# Editing an antibody against a Marivita halobacterial output domain

Target, a halobacterial output domain-containing protein from Marivita (possibly a single domain of it): MSECARTPVETSRCVIEAILRDLSDTYTGLDGGGIASITQDATWKYTVAIAREERLDLITYTVVLHDDGMVEITDRAKSTKSY

Starting antibody Fv, heavy and light variable domains: VH: EVQLQQSGAELVKPGASVKLSCTASGFTIIDDIIHWVKQRPEQGLEWIGRIDAKDGDTKYDPKFQGKATITADTSSNTAYLQLSSLTSEDTAVYYCARLGKRNYWGQGTTLTVSS VL: DIVLTQSQKFMSTSVGDRVSVTCKASQNIEKYLAWYQQKPGQSPKALIYSARYRASGVPDRFTGSGSGTDFTLTISNVQSEDLAEYFCQQDDEYPYTFGGGTKLEIK

A model of the two together, with the target as the first chain:
Amino acid sequence: MSECARTPVETSRCVIEAILRDLSDTYTGLDGGGIASITQDATWKYTVAIAREERLDLITYTVVLHDDGMVEITDRAKSTKSY
Amino acid sequence: EVQLQQSGAELVKPGASVKLSCTASGFTIIDDIIHWVKQRPEQGLEWIGRIDAKDGDTKYDPKFQGKATITADTSSNTAYLQLSSLTSEDTAVYYCARLGKRNYWGQGTTLTVSS
Amino acid sequence: DIVLTQSQKFMSTSVGDRVSVTCKASQNIEKYLAWYQQKPGQSPKALIYSARYRASGVPDRFTGSGSGTDFTLTISNVQSEDLAEYFCQQDDEYPYTFGGGTKLEIK
Repeated sequence: MSECARTPVETSRCVIEAILRDLSDTYTGLDGGGIASITQDATWKYTVAIAREERLDLITYTVVLHDDGMVEITDRAKSTKSY
Repeated sequence: EVQLQQSGAELVKPGASVKLSCTASGFTIIDDIIHWVKQRPEQGLEWIGRIDAKDGDTKYDPKFQGKATITADTSSNTAYLQLSSLTSEDTAVYYCARLGKRNYWGQGTTLTVSS
Repeated sequence: DIVLTQSQKFMSTSVGDRVSVTCKASQNIEKYLAWYQQKPGQSPKALIYSARYRASGVPDRFTGSGSGTDFTLTISNVQSEDLAEYFCQQDDEYPYTFGGGTKLEIK
């Protein structure tokens, strides 16, 4: 993967890729659903909604971009919302 | 070198309050999440909660709401755990920590609540 | 709350052996499990994060495996310095929770 430049669009790409990598490494195949939305809640905070059969899983991510260009997920928690 | 230096042991009476400190060196807490964990021999490790020092956002285990208050002071690079209305059940070692990939734990602070 | 059960509270082994410490979650937590080592008189030290990734500086004789509800920490070629208590911890949902621990004794 390329080093992450600190331009706004490239930073967003790198953050979203880190989040997608975490999800892909977790949910092999994502058979019952997929990503319904990715929302930026605040600077460096994102919520991913994953559609499940009878619920929506909301995963909040906090990320940091280090000086060396590495993106790190520093906090993550899942919650569940019924349809 | 990353370190989390915690304040010294405390001996306090029931009903009092105490504020434990956790000072970071080798990194700035504004870019991180500081967690607090309680350890007792018979009950093991219990997660109290955590703070995002950048915006002061906190999450607590419901068992500790009303008991614990987590704060951070980015100018001193220090996180705090305040425990109120102390009882013998609060006697424990308290750790501050970064969790996850860049995991690091402070040395722990022993709190003894005794009449 | 997600309950993590370490059914073996004590284990005894010899230098050079291979041991496995198990952890069972009360619900599917995907990969979001960590393993910690706590030696007597010391604070916990991370061994494994996200079920299978070794923390920095951890010898490769420590491996983590599993996903979903069943997780294992395997210690190959056990050394005398591996005398410790081992805890699993989930970081899938708040509140984060820990297993009850497994004390490993070395003969």

The site ran from a target helix bearing D25 and T26 across a set of strands, one of which carried E72 through K78. The heavy chain met target K45, V64, E72, T74 and D75. The light chain met the helix and the stretch from D75 to K78. Salt bridges were prominent on both chains.

All structures and binding effects here came from computer prediction, not from experiments. Residues are numbered sequentially along each chain, without an antibody numbering scheme. Each trial was compared with the baseline, the best design up to that point.

## 1. Heavy D55P, light Y32E and light E93F

The variant with heavy D55P, light Y32E and light E93F lost a great deal of predicted affinity. It could not be placed reliably on the target, so its contacts were unknown. In the baseline, heavy D55 had paired with target K45, light Y32 had hydrogen bonded to target D22, T26 and R76, and light E93 had rested against target K78. No single edit could be blamed.

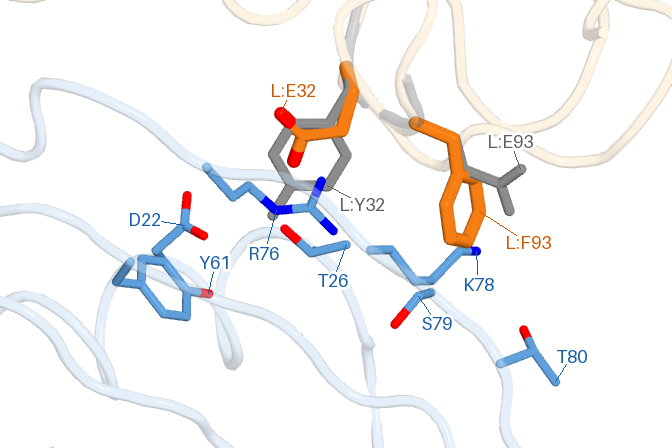
Light E93F and Y32E overlaid on the earlier pose near target D22, T26, R76 and K78, with old side chains gray, new ones orange and target residues blue. In every panel, a dashed line is a polar contact in that particular model; a bond that most other predictions lack is treated as absent in the text.

## 2. Heavy D31N, D57E and G100L

Think of heavy D31N, D57E and G100L as an upgrade to predicted binding. In CDR-H3, leucine reached target T74 and D75, where glycine had offered no side chain. The longer heavy E57 turned a glancing contact with target K45 into a salt bridge, while heavy N31 stayed against target V64. Heavy K54 also settled against target W44. Added packing and charge pairing were both plausible contributors, and all three edits entered the baseline.

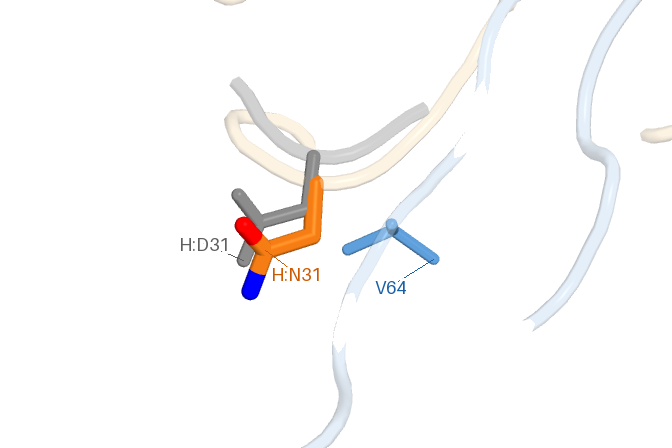
Heavy D31N beside target V64.

## 3. Heavy E57T

Heavy E57T was likely a wash for predicted binding. In CDR-H2, threonine replaced the salt bridge to target K45 with a hydrogen bond. A neutral polar partner apparently served this lysine about as well as a charged one. The baseline kept E57.

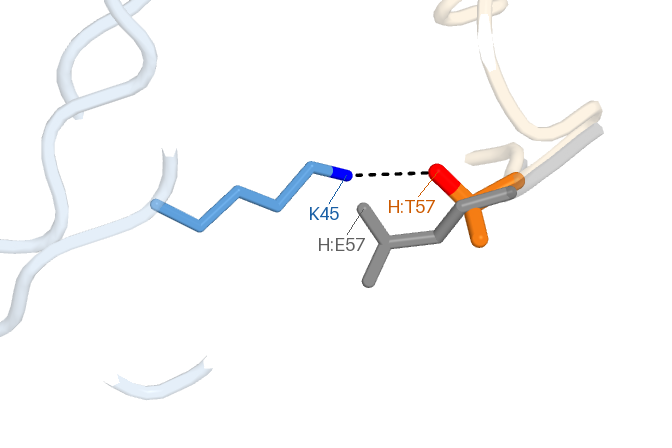
Heavy E57T beside target K45.

## 4. Heavy K54L

Were the binder to take on heavy K54L, the predicted result would be a large loss of binding. The CDR-H2 lysine had lain against target W44, and the leucine variant yielded no trustworthy pose. Leucine is ordinarily a reasonable neighbor for tryptophan, so the contacts did not explain the loss. K54 stayed.

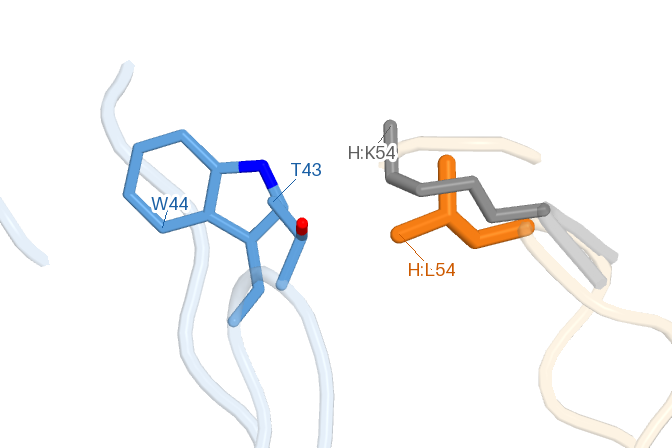
Heavy K54L overlaid on the earlier pose near target T43 and W44.

## 5. Heavy I33T and light Y53L

After heavy I33T and light Y53L, predicted binding improved. In CDR-H1, the smaller threonine kept contact with target D75 but let go of T74. Light Y53 had only grazed target D25, and leucine made no lasting contact. Heavy L100 now reached target I73, and the light D91 backbone hydrogen bonded to target R76, although light Y32 lost its bond to target T26. Less bulk may have let the loops settle more comfortably. Both edits were carried forward.

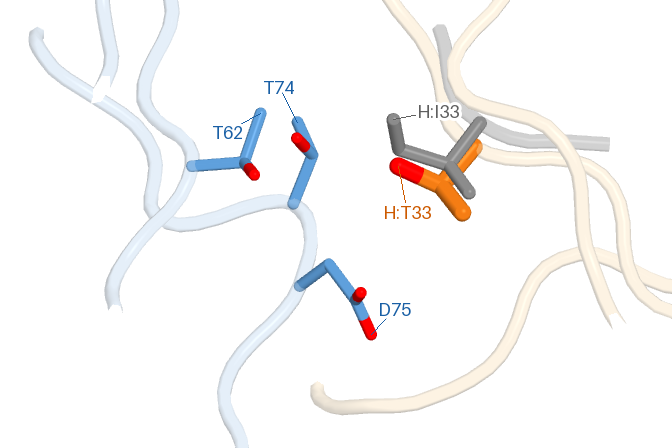
Heavy I33T near target T62, T74 and D75.

## 6. Light Y96I

The light Y96I variant lost predicted affinity. This CDR-L3 tyrosine had hydrogen bonded to target D75 and the R76 backbone. Isoleucine, shorter and without a hydroxyl, did neither, and the salt bridge from light E93 to target K78 also disappeared. The tyrosine probably helped anchor the loop to this strand, and it was retained.

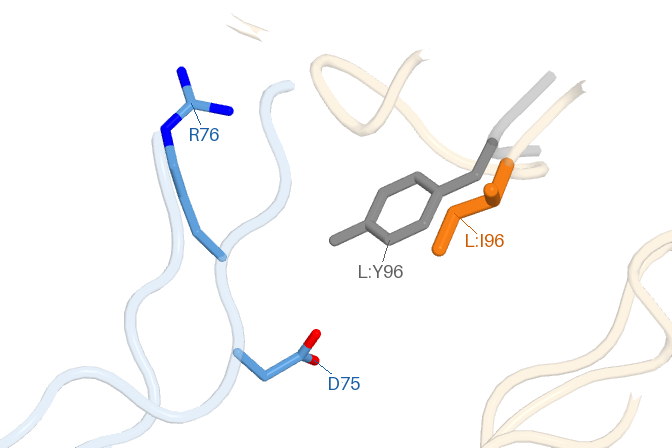
Light Y96I near target D75 and R76.

## 7. Heavy D52N, light K31R and light Y94F

Think of heavy D52N, light K31R and light Y94F as a step up in modelled binding. Heavy N52 traded a salt bridge with target K45 for a hydrogen bond to T62. In CDR-L1, R31 gave up the lysine's salt bridges to target D22 and D25, lying instead along T26 and T28 with a backbone-to-backbone hydrogen bond to T26. Light F94 still touched target A77 but lacked the hydroxyl that had bonded to D75.

Heavy L100 also gained contact with target R76. Overall fit seemed to outweigh the lost charge pairs, and all three edits joined the baseline.

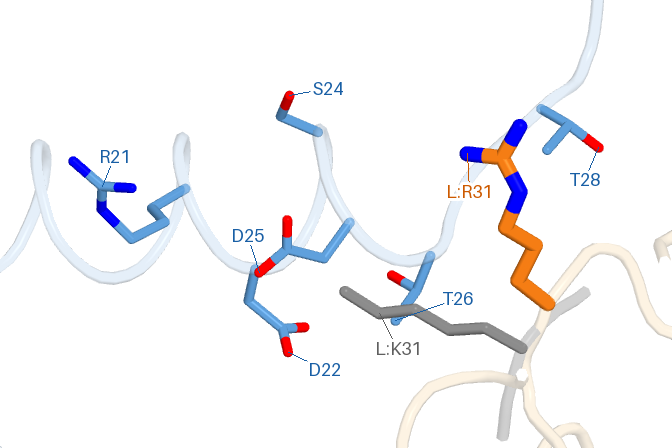
Light K31R near target D22, D25, T26 and T28.

## 8. Heavy R102T, light R31N and light F94V

Heavy R102T with light R31N and F94V was likely a major setback for predicted binding. In CDR-H3, threonine reduced the salt bridge and packing with target E72 to a hydrogen bond. Light N31 held on to target T26 and bonded to the D25 backbone, but lost T28. Light V94 no longer reached target A77. Every edit shortened a side chain, so lost reach was a plausible shared cause. None was kept.

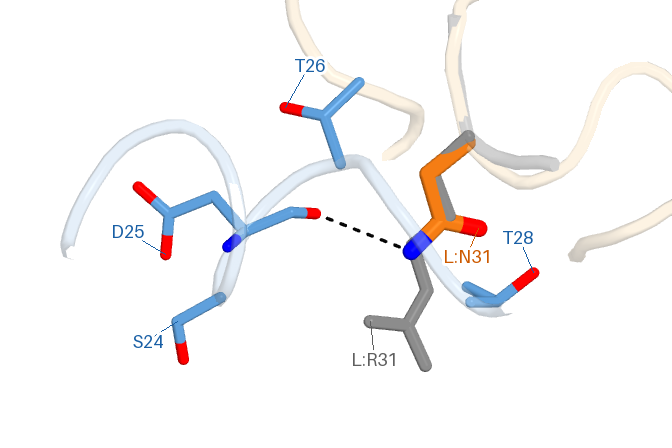
Light R31N near target D25, T26 and T28.

## 9. Heavy N31L

Were the binder to take on heavy N31L, little change in binding would be expected. Leucine lost the asparagine's contact with target V64, while heavy D32 and R102 gained hydrogen bonds to target T74 and H66, respectively. Either these compensated or the V64 contact mattered little. N31 remained.

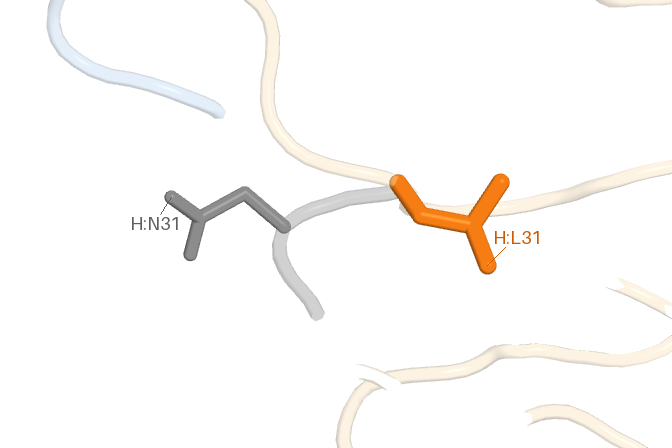
Heavy N31L, with the old binder overlaid on the new pose and no target residue close enough to draw.

## 10. Light Y32W

After light Y32W, predicted binding deteriorated. The tyrosine had sat among target T26, Y27, R76 and K78, between helix and strand. Tryptophan kept most of these contacts but exchanged Y27 for I59, and light E30 lost Y27 too. The larger ring probably fitted this space less well. The baseline kept Y32.

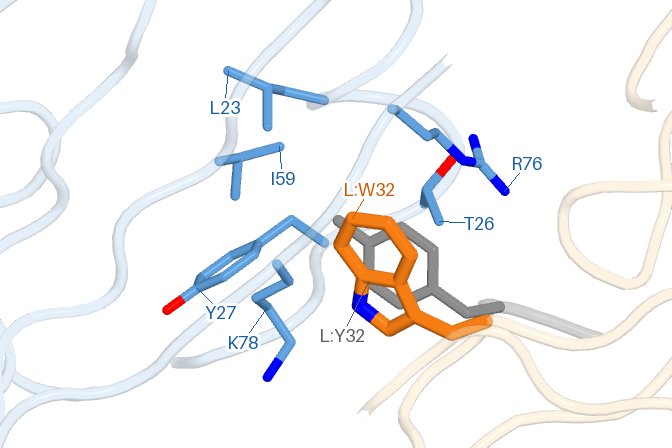
Light Y32W among target T26, Y27, I59, R76 and K78.

## 11. Light L53Y

The light L53Y variant kept its predicted affinity. In this baseline, the CDR-L2 leucine touched target D25, and restoring tyrosine added a hydrogen bond there without clear benefit. That suggested heavy I33T had mattered more in trial 5, although the surroundings had since changed. L53 stayed.

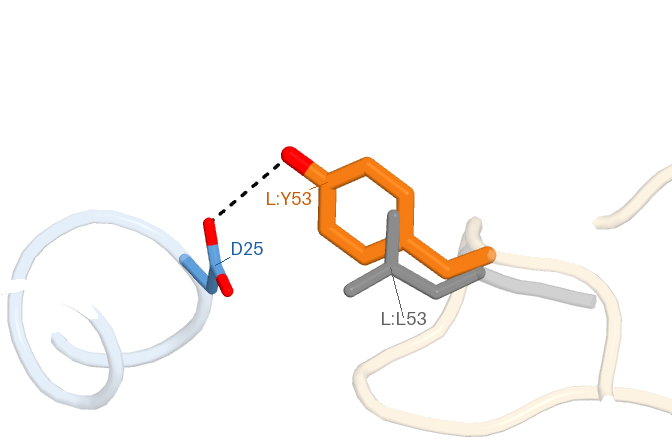
Light L53Y beside target D25.

## 12. Heavy D55T and light Y32D

Think of heavy D55T and light Y32D as a downgrade to predicted binding. Heavy T55 lost the salt bridge to target K45 and only brushed W44. Light D32 formed salt bridges with target R76 and K78 but surrendered the ring's packing, including against T26 and Y27. The new charge pairs apparently could not cover the combined losses, and neither edit was kept.

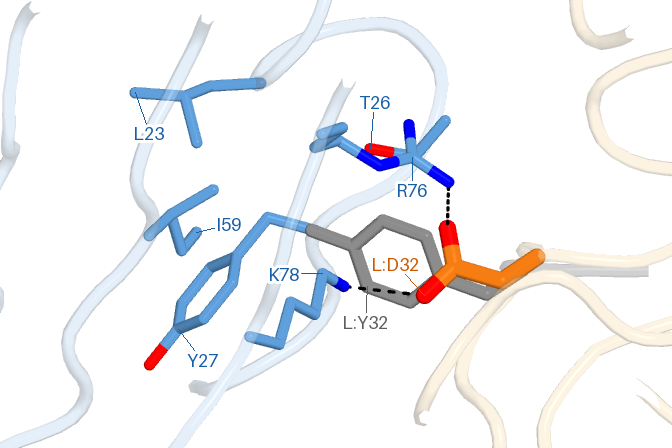
Light Y32D near target T26, Y27, R76 and K78.

## 13. Heavy T33A

Heavy T33A was likely an improvement in predicted binding. Alanine touched target D75 just as threonine had, so the contacts did not explain the gain. Together with trial 5, it suggested that a small side chain suited this spot against the strand. A33 entered the baseline.

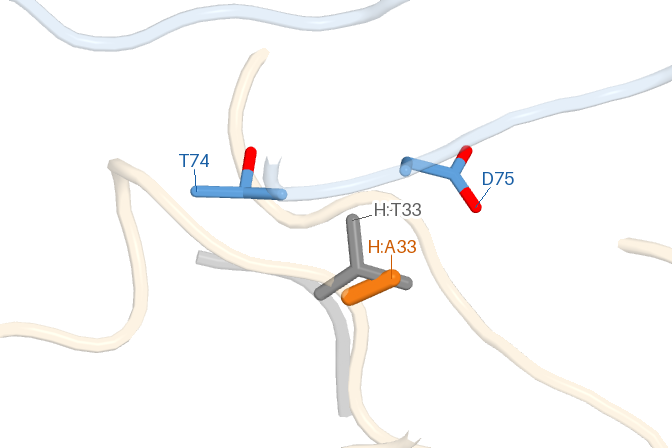
Heavy T33A beside target T74 and D75.

## 14. Heavy K54S and light E30D

Were the binder to take on heavy K54S and light E30D, modelled binding would stay about the same. Heavy S54 left target W44, so that contact did not appear essential, and the leucine result in trial 4 remained unexplained. Light D30 added a hydrogen bond to target T28 and lost both a salt bridge with target R52 and an unfavorable approach to target D57. Heavy R98 newly paired with target E72. Gains and losses may have balanced, and the baseline stood.

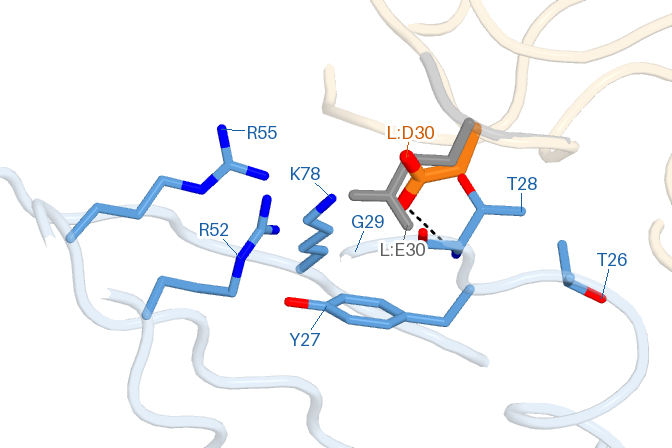
Light E30D near target Y27, T28 and R52.

## 15. Heavy L100Y, light S50P and light Y96V

After heavy L100Y, light S50P and light Y96V, predicted binding deteriorated sharply. Heavy Y100 spread across target I73 through R76 and hydrogen bonded to D22. However, proline in CDR-L2 removed the serine's hydrogen bond to target T26, and light V96 lost the bond to the target R76 backbone. The latter echoed trial 6, though the edits could not be separated. None was adopted.

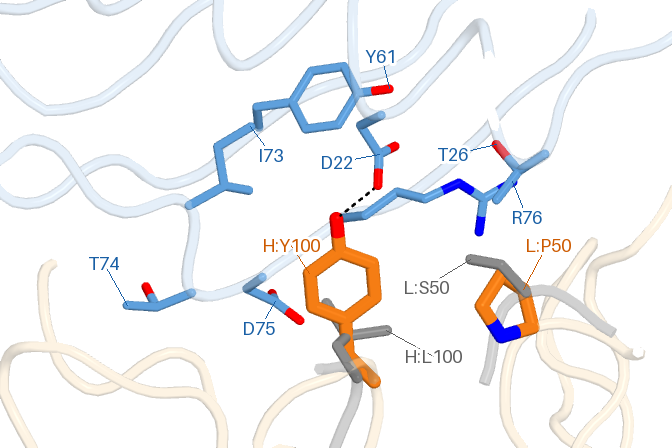
Heavy L100Y and light S50P near target D22, T26 and I73 through R76.

## 16. Heavy D55R, light Y32D and light D92Q

The variant with heavy D55R, light Y32D and light D92Q lost much of its predicted affinity. Heavy R55 left target W44 and brought a positive charge up against K45. Light D32 again swapped ring packing for salt bridges to target R76 and K78, while light Q92 gave up the CDR-L3 salt bridge to K78. Repulsion and lost packing probably compounded each other. The baseline was unchanged.

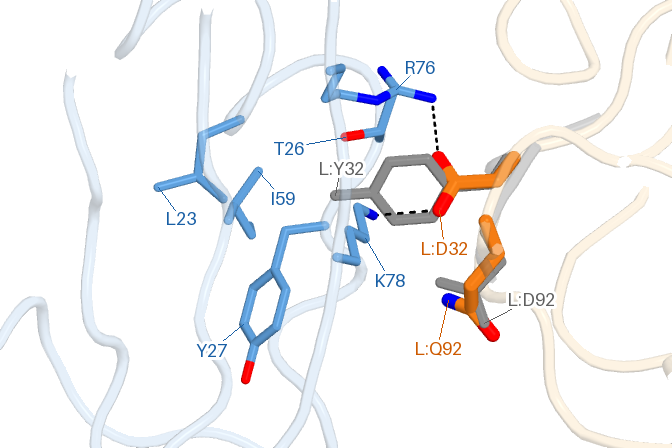
Light Y32D and D92Q near target T26, Y27, R76 and K78.

## 17. Light S50P, F94L and Y96D

Think of light S50P, F94L and Y96D as a step down in predicted binding. Light P50 touched target D25 and T26 but could not hydrogen bond as serine had. Light L94 lost target A77, and light D96 lost the R76 backbone. Neither replacement seemed able to match the reach of the CDR-L3 rings, and all three edits were dropped.

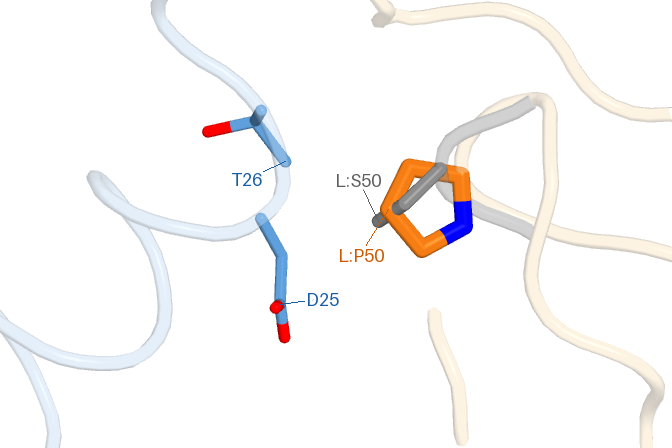
Light S50P beside target D25 and T26.

## 18. Heavy A33E and L100T

Heavy A33E with L100T was likely a severe setback for predicted binding. Heavy E33 moved from target D75 to T74, and heavy T100 abandoned target D75 and R76 for a hydrogen bond to E72. The pose shifted, with CDR-H1 leaving target V64 and bonding to D67. A longer acidic residue near D75, together with the loss of leucine packing, may have displaced the binder. Neither edit was kept.

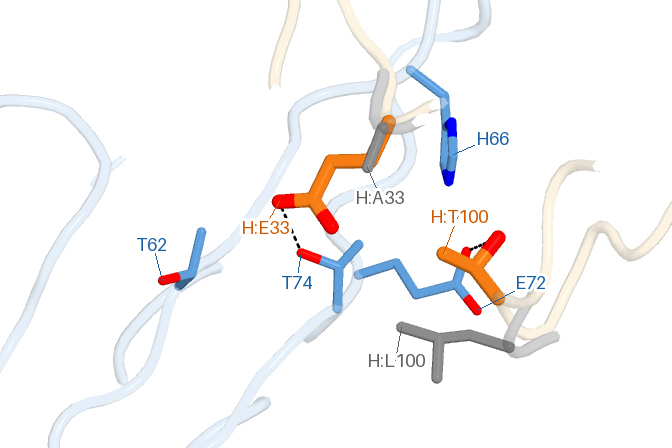
Heavy L100T and A33E near target T62, H66, E72 and T74, with the old binder overlaid on the new pose.

## What this target wants

The best design came from trial 13. Its predicted binding was far better than that of the start, and its interface was modelled with confidence. It carried heavy D31N, I33A, D52N, D57E and G100L, with light K31R, Y53L and Y94F.

Final sequence: VH: EVQLQQSGAELVKPGASVKLSCTASGFTIINDAIHWVKQRPEQGLEWIGRINAKDGETKYDPKFQGKATITADTSSNTAYLQLSSLTSEDTAVYYCARLLKRNYWGQGTTLTVSS VL: DIVLTQSQKFMSTSVGDRVSVTCKASQNIERYLAWYQQKPGQSPKALIYSARLRASGVPDRFTGSGSGTDFTLTISNVQSEDLAEYFCQQDDEFPYTFGGGTKLEIK

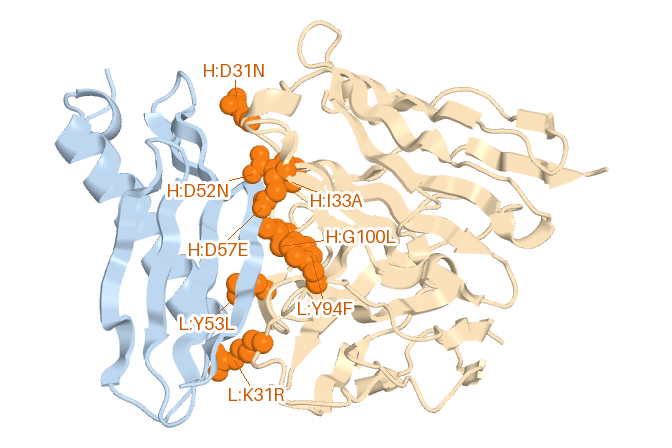
The final complex, with the target pale blue, the binder pale orange and side chains that differ from the start as orange spheres.

The predictions favored close packing along the target strand from E72 to K78, with a second hold around T26. The clearest preferences came from single edits: a small alanine at heavy 33 against target D75, a tyrosine at light 96 reaching the target R76 backbone, and tyrosine over tryptophan at light 32, between helix and strand.

Combined edits gave weaker support for leucine at heavy 100, phenylalanine at light 94, arginine at light 31 and a hydrogen-bonding serine at light 50. The favored design also paired heavy R50 and R102 with target D75 and E72, and light D91 and D92 with target R76 and K78. Heavy 31, heavy 57 and light 53 tolerated the alternatives tried.

The predictions argued against leucine at heavy 54 and against replacing the ring at light 96. Acids at light 32 or heavy 33, proline at light 50 and a positive charge at heavy 55 appeared only in losing combinations, so they were suspect without being individually responsible. Extra salt bridges alone were a poor guide to predicted binding at this site.